# Editing a minibinder against an Enterococcus DUF86 domain-containing protein

The target was a DUF86 domain-containing protein from Enterococcus.

Target sequence: MNSDKTNQTLREIVACCQNIQQLIEYFGDNPTIFVQTNEYICAVIGQCMFLRDLVRFSLPYQWKQDHQEVVWIRVVRICNMCAHPYKNRLNLFRLWFFIKCDIPVLVAFCQKFLAQKK

Starting binder: MIEKMVKLIKEGNLSELLKAVKEMIDSGKSQDEIFEILFEVVKKIGSSASEETWKIFARLVYLVDDYFQ

Computed backbone of the complex, before any changes:
């Protein structure tokens, strides 16, 4: 029920994060390449929009309050920045740091939580 | 400021890097101005930056975002 839905949402979050990590592997772990490569940028933005909606709409508010190992509002805020049609170099810079630094933390937390039966 | 921060990152001196960001904030620089400086630092360090270097940058970005939020 609610626990099953939360666990399914976390699995979907992990999938989005893993897709982003695969994009880094495929296109290159290099911020200069990222900001110059439209296909790379667009693919990352697409995953971030899915991630934003999962965190904002599919994770229960109280559950997020009980699990502050992840700064959930930061995840939503940065991913929401991606939804703006106006893009500049500084927004892409922020997005790069998000996928390099925040995504691994999010994956680690979600996988740890999902591995626990409690 | 850029060359100072490049040196500090190569030394791994997180405390001085945080201090430098706080000084930019205290001097009245906008969020965009500070991020522009950080981006130029990233470009000078290049694609060979270690995972620890990226963690340092994340701490700096979080400090700026938290202040201007």
């Amino acid at each position: 029920m609610n626990s099953d839905k939360t666990n399914q949402t976390l699995r979907e979050i992990v999938a989005c994060c893993q897709n982003i990590q695969q994009l880094i592997e495929y296109f290159g772990d290099n911020p200069t390449i990222f900001v110059q490569t439209n296909e790379y940028i667009c693919a990352v933005i697409g995953q971030c929009m899915f991630l934003r909606d999962l965190v904002r709409f599919s994770l229960p508010y109280q559950w997020k309050q009980d699990h502050q190992e992840v700064v959930w509002i930061r995840v939503v805020r940065i991913c929401n920045m991606c939804a703006h049609p106006y893009k500049n170099r500084l927004n892409l810079f922020r997005l790069w740091f998000f996928i390099k630094c925040d995504i691994p933390v999010l994956v680690a937390f979600c996988q740890k939580f999902l591995a626990q039966k409690k | 400021m850029i060359e100072k921060m490049v040196k500090l990152i190569k030394e791994g001196n997180l405390s001085e890097l945080l201090k430098a960001v706080k000084e930019m904030i205290d001097s009245g620089k906008s969020q965009d101005e500070i991020f522009e400086i950080l981006f130029e630092v990233v470009k000078k360090i290049g694609s060979s930056a270690s995972e620890e270097t990226w963690k340092i940058f994340a701490r700096l970005v979080y400090l700026v975002d938290d202040y201007f939020q």

Every structure and binding outcome here was predicted by computation, and none was measured experimentally.

## 1. F57L/A58F

The first variant edited neighbours in binder helix 4, where F57 lay against target F97 and A58 against target C101. The F57L/A58F change seemed to hurt predicted binding, and the starting design remained the incumbent. The variant could not be placed reliably on the target. Losing an aromatic contact or crowding C101 could each have been responsible.

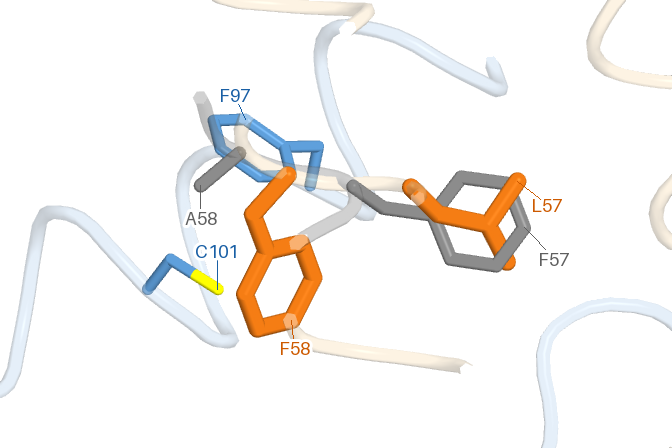
F57L/A58F with target F97 and C101, showing old side chains in gray, new ones in orange and target residues in blue. Each close-up shows one of several predicted models, with close polar atoms joined by dashes; a bond that most other predictions lack is treated as absent in the text.

## 2. A58L

This edit changed only the alanine that touched target C101. Following A58L, the modelled complex showed impaired binding. Again no dependable pose emerged. Leucine suits a helix and is hydrophobic, so size was the likely problem: both larger residues tried here suggested that the helix sat too close to C101 for much more than a methyl group.

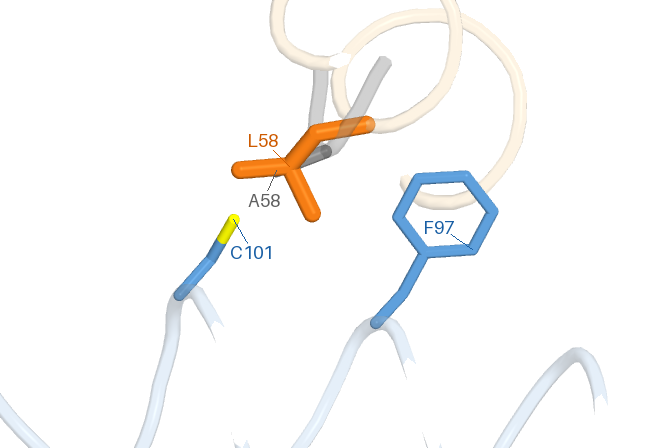
A58L beside target F97 and C101.

## 3. F57W

F57W enlarged the binder ring that rested on target F97. Per the model, binding moved sharply downward relative to the incumbent. The binding mode became uncertain. Tryptophan preserved aromatic character, but its broader indole may not have fitted between the binder's own helices and the target surface.

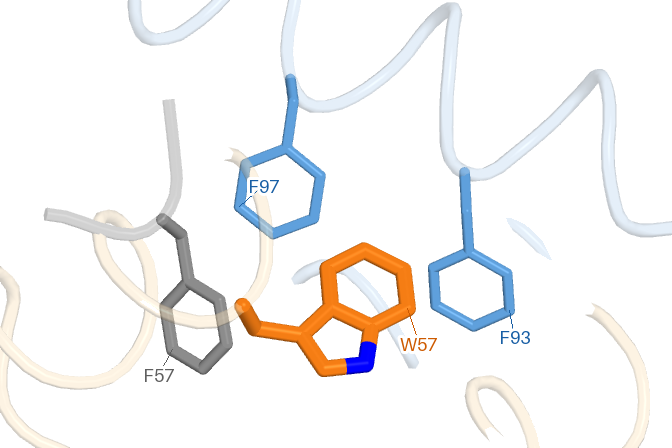
F57W with target F93 and F97.

## 4. E36D/F39S

In binder helix 3, E36 formed a salt bridge with target R89, while F39 packed against target V35 and F93. As far as predicted binding went, E36D/F39S was detrimental. The variant had no well-defined position on the target. Serine probably left a hydrophobic patch uncovered, although the shorter reach of aspartate could also have contributed.

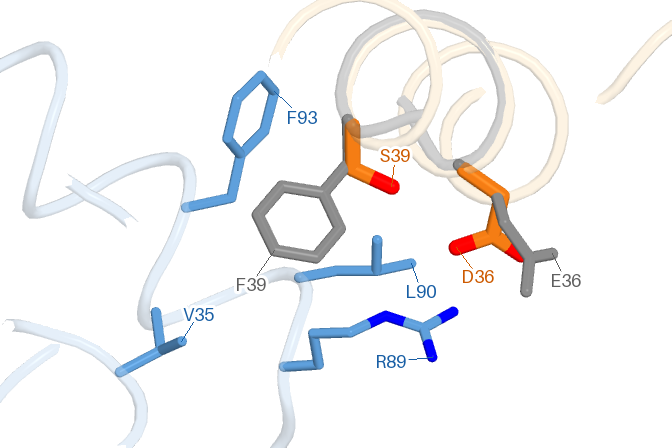
E36D/F39S laid onto the earlier design's pose, with target V35, R89, L90 and F93.

## 5. D32Y

Binder D32, also in helix 3, only grazed target L90. The binder bearing D32Y was predicted to underperform the incumbent by a wide margin. It yielded no trustworthy pose, and so slight an original contact did not explain a loss that large.

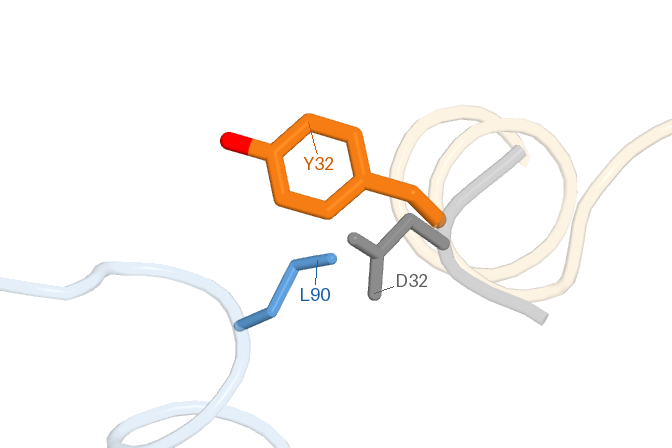
D32Y near target L90.

## 6. K43V/Q69Y

Binder K43, in helix 3, had no persistent target contact, and Q69, at the C-terminus, hydrogen-bonded to target R77. The K43V/Q69Y change seemed to help predicted binding greatly, and this variant became the incumbent.

V43 now packed against target P31, and Y69 against target R77. Elsewhere, binder V61 gained contact with target R94, and binder D66 formed a salt bridge with target R74. Valine offers a nonpolar partner for a proline ring, and tyrosine can lie along an arginine side chain. Together they may have seated the binder more snugly, though this variant could not apportion the credit.

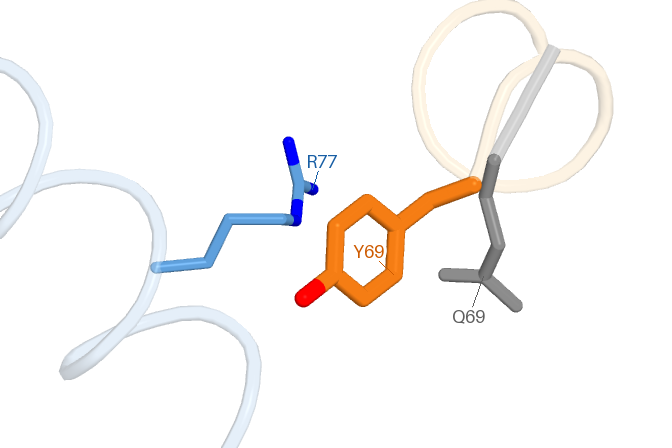
The Q69Y edit with target R77.

## 7. S47I/D65Q

Binder S47, in a loop, brushed target D29, while D65 in helix 4 made salt bridges with target R74 and R94. Following S47I/D65Q, the modelled complex showed severely impaired binding. No convincing pose remained. Removing a negative charge from between arginines was the obvious suspect, but isoleucine beside a polar target loop might have cost something too.

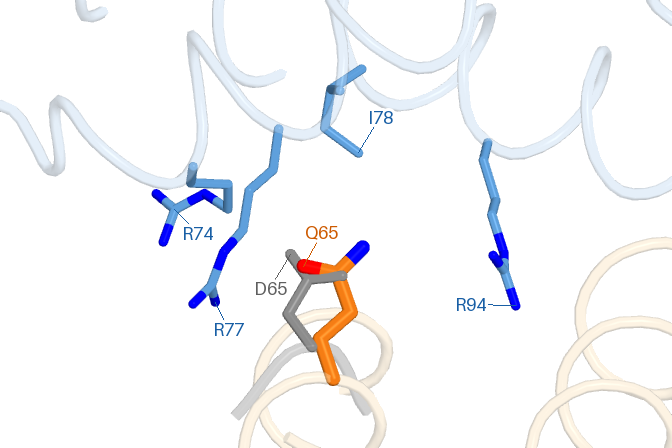
The D65Q edit with target R74, R77, I78 and R94.

## 8. Y69N

Y69N replaced the binder's terminal tyrosine, which lay against target R77. Per the model, binding fell steeply relative to the incumbent. N69 still touched R77, but binder V43 lost its contact with target P31. Merely reaching the arginine was apparently insufficient. The broad ring probably helped hold the whole binder in position, which supported a real share for Y69 in the earlier gain.

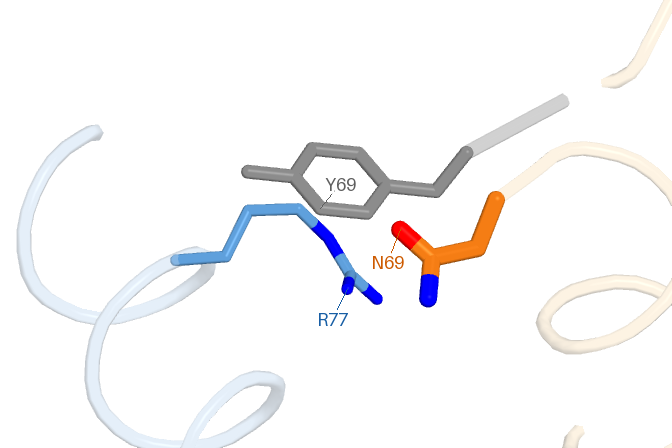
Y69N with target R77.

## 9. L38M/Y69F

Binder L38, in helix 3, packed on target F97, and Y69 on target R77. For predicted binding, L38M/Y69F was detrimental. M38 kept the F97 contact, and F69 touched both target R74 and R77, so the contacts alone did not account for the decline. The missing hydroxyl or the more flexible methionine could have mattered. The loss was smaller than with N69, consistent with a preference for a ring at this position.

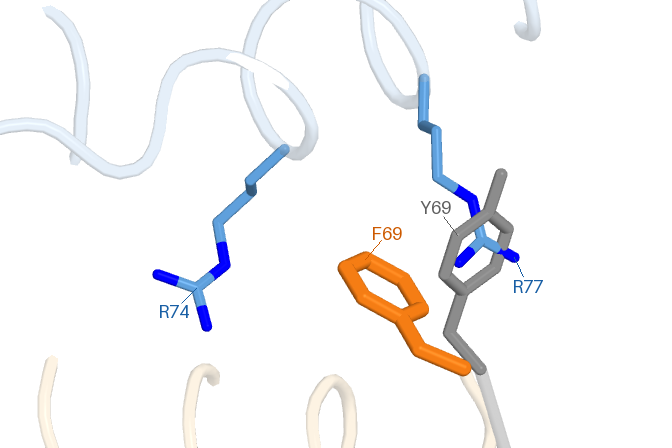
The Y69F edit with target R74 and R77.

## 10. F35Q/V61F

Binder F35, in helix 3, lay against target N91 and R94, while V61, in helix 4, touched target R94 and F97. The binder bearing F35Q/V61F was predicted to fall far short of the incumbent. Its placement became unreliable. Glutamine may have given up useful packing along the arginine, and phenylalanine may have overfilled the space beside F97; the two effects could not be separated.

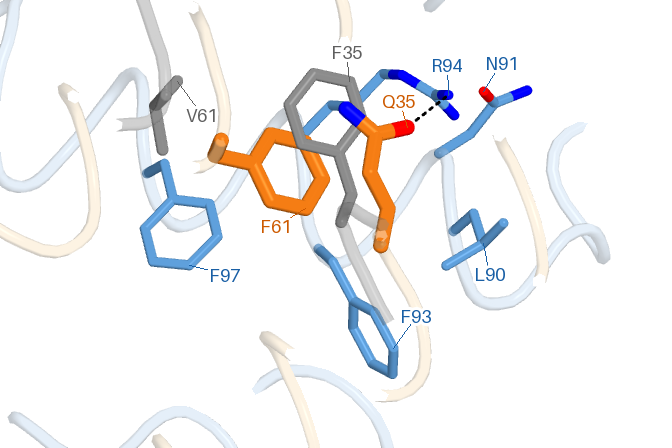
F35Q/V61F with target L90, N91, F93, R94 and F97.

## 11. D65Y

This edit replaced only the binder aspartate that bridged target R74 and R94. The D65Y change seemed to hurt predicted binding badly. No credible pose was found. Tyrosine had suited target R77 at the binder's terminus, but this site apparently called for a compact carboxylate. Both variants that neutralized position 65 lost heavily, although added bulk could also have counted here.

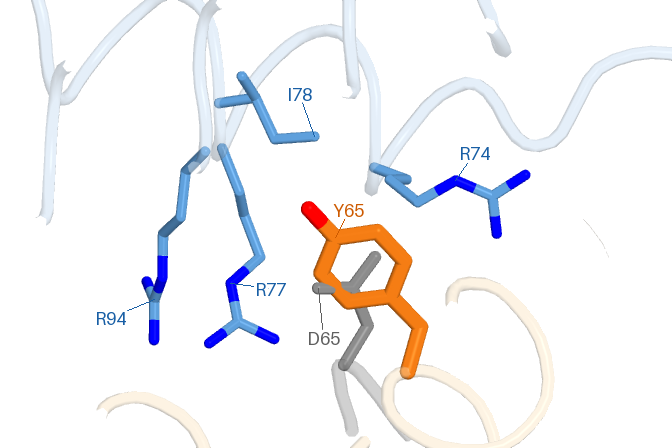
D65Y with target R74, R77, I78 and R94.

## 12. S47D

S47D placed a charge on the binder loop where serine just reached target D29. Following the edit, the modelled complex showed essentially unchanged binding, and the incumbent was kept. D47 formed a hydrogen bond with target N30. At this peripheral site, the bond may simply have replaced one to water, or been offset by repulsion from D29.

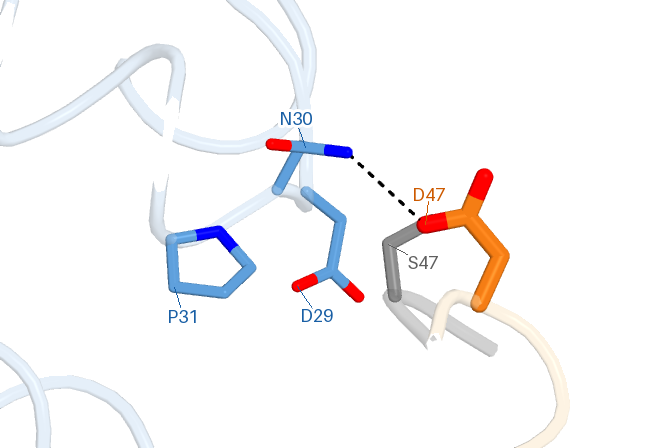
S47D with target D29, N30 and P31.

## 13. Y62H

Binder Y62, in helix 4, packed against target R74 and D102 and hydrogen-bonded to D102. Per the model, binding after Y62H moved upward, and the variant became the incumbent, carrying K43V/Q69Y with it.

H62 retained the packing on R74 and the hydrogen bond to D102, but no longer packed against the aspartate. The smaller, more polar ring may have made that bond with less crowding in a charged corner of the target. The predicted gain came without any new contact partner.

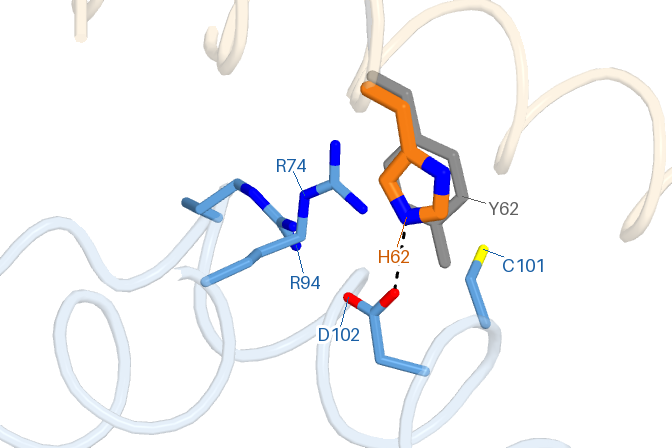
Y62H with target R74, R94, C101 and D102.

## 14. A58P

A58P put proline into binder helix 4, at the alanine facing target C101. As far as predicted binding went, the edit was strongly detrimental. P58 still touched C101, but binder V42 lost contact with target P31. Proline lacks the amide hydrogen a helix needs, and the resulting distortion probably shifted the binder. With the leucine and phenylalanine variants, this suggested that position 58 needed a residue both small and comfortable in a helix.

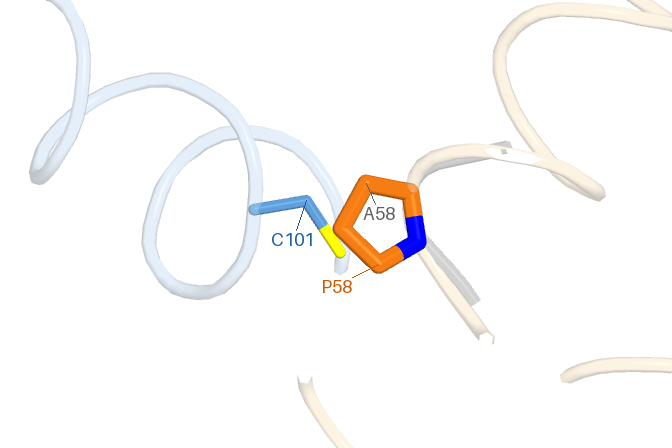
A58P with target C101.

## 15. E36Q/F39V

In the incumbent, binder E36 packed on target F93, and F39 spanned target P31, V35, F93 and W96. The binder bearing E36Q/F39V was predicted to underperform the incumbent. Q36 kept the F93 contact, while V39 touched target P31, F93 and F97 but no longer reached V35 or W96. As with serine, a smaller residue probably covered this hydrophobic patch poorly. Both variants also changed position 36, however, so F39 was never tested alone.

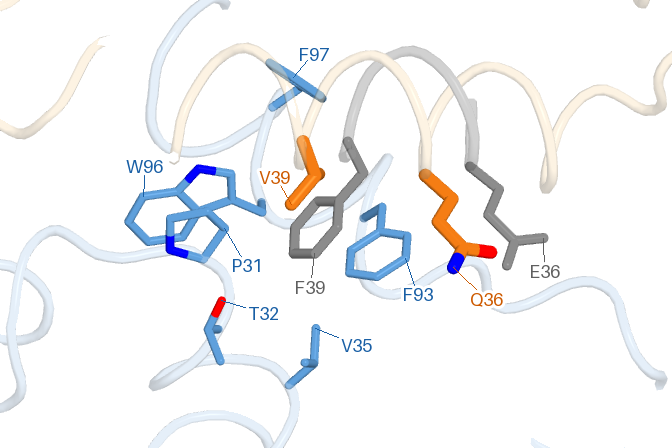
E36Q/F39V with target P31, T32, V35, F93, W96 and F97.

## 16. D66T/F68G

Near the end of binder helix 4, D66 formed a salt bridge with target R74, whereas F68 made no lasting target contact. The D66T/F68G change seemed to hurt predicted binding severely. Neither new residue engaged the target consistently. Binder F35 gained contact with target F97, but binder V43 lost target P31 and binder V61 lost target R94. The missing salt bridge may have loosened the interface, and glycine may have frayed the helix leading to Y69.

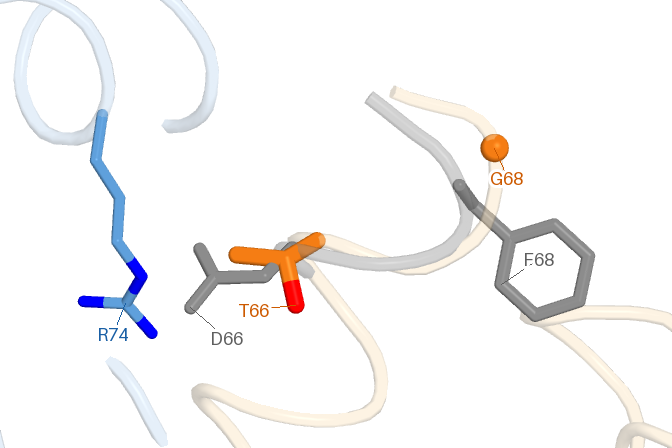
D66T/F68G with target R74.

## The resulting design and what the target favored

The best design overall carried K43V/Y62H/Q69Y. It was predicted to bind far better than the starting design, with a confidently modelled interface.

Final binder: MIEKMVKLIKEGNLSELLKAVKEMIDSGKSQDEIFEILFEVVVKIGSSASEETWKIFARLVHLVDDYFY

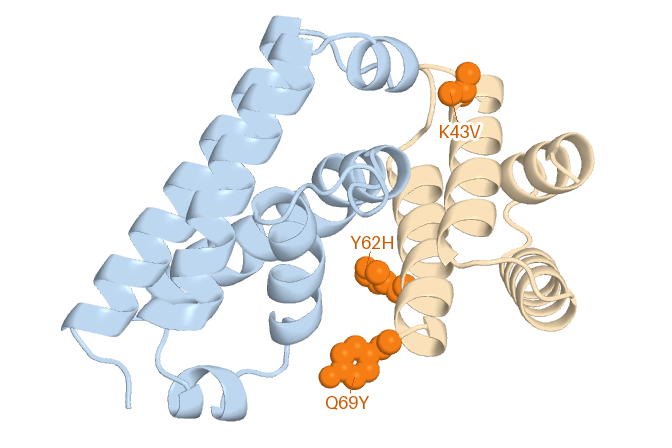
The final complex, with the target in pale blue, the binder in pale orange and the side chains that differ from the start as orange spheres.

The predictions favored close hydrophobic packing on one part of the target. Binder L38, V42, W54, F57 and V61 surrounded target F97, with W54 also reaching target K100 and C101. Binder F39 covered target P31, V35, F93 and W96, and V42 and V43 met P31. Size appeared to matter throughout: the better designs kept a large ring at 39, phenylalanine at 57, valine at 61 and alanine at 58, opposite C101.

On the neighbouring charged surface, the predictions favored acids and rings in specific places. Binder D65 paired with target R74, R77 and R94, and D66 with R74, while binder F35 lay against R94. Histidine was preferred to tyrosine at 62, where it hydrogen-bonded to target D102, and tyrosine did best at 69, against target R77.

On these predictions, the edits to avoid were extra bulk at binder positions 57 and 58, proline at 58, tyrosine at 32 or 65, and a small amide at 69. Shrinking 39, enlarging 61, removing the ring at 35 and neutralizing 66 also looked unfavorable, though each was tried only alongside another edit. An added hydrogen bond from loop position 47 brought no predicted benefit.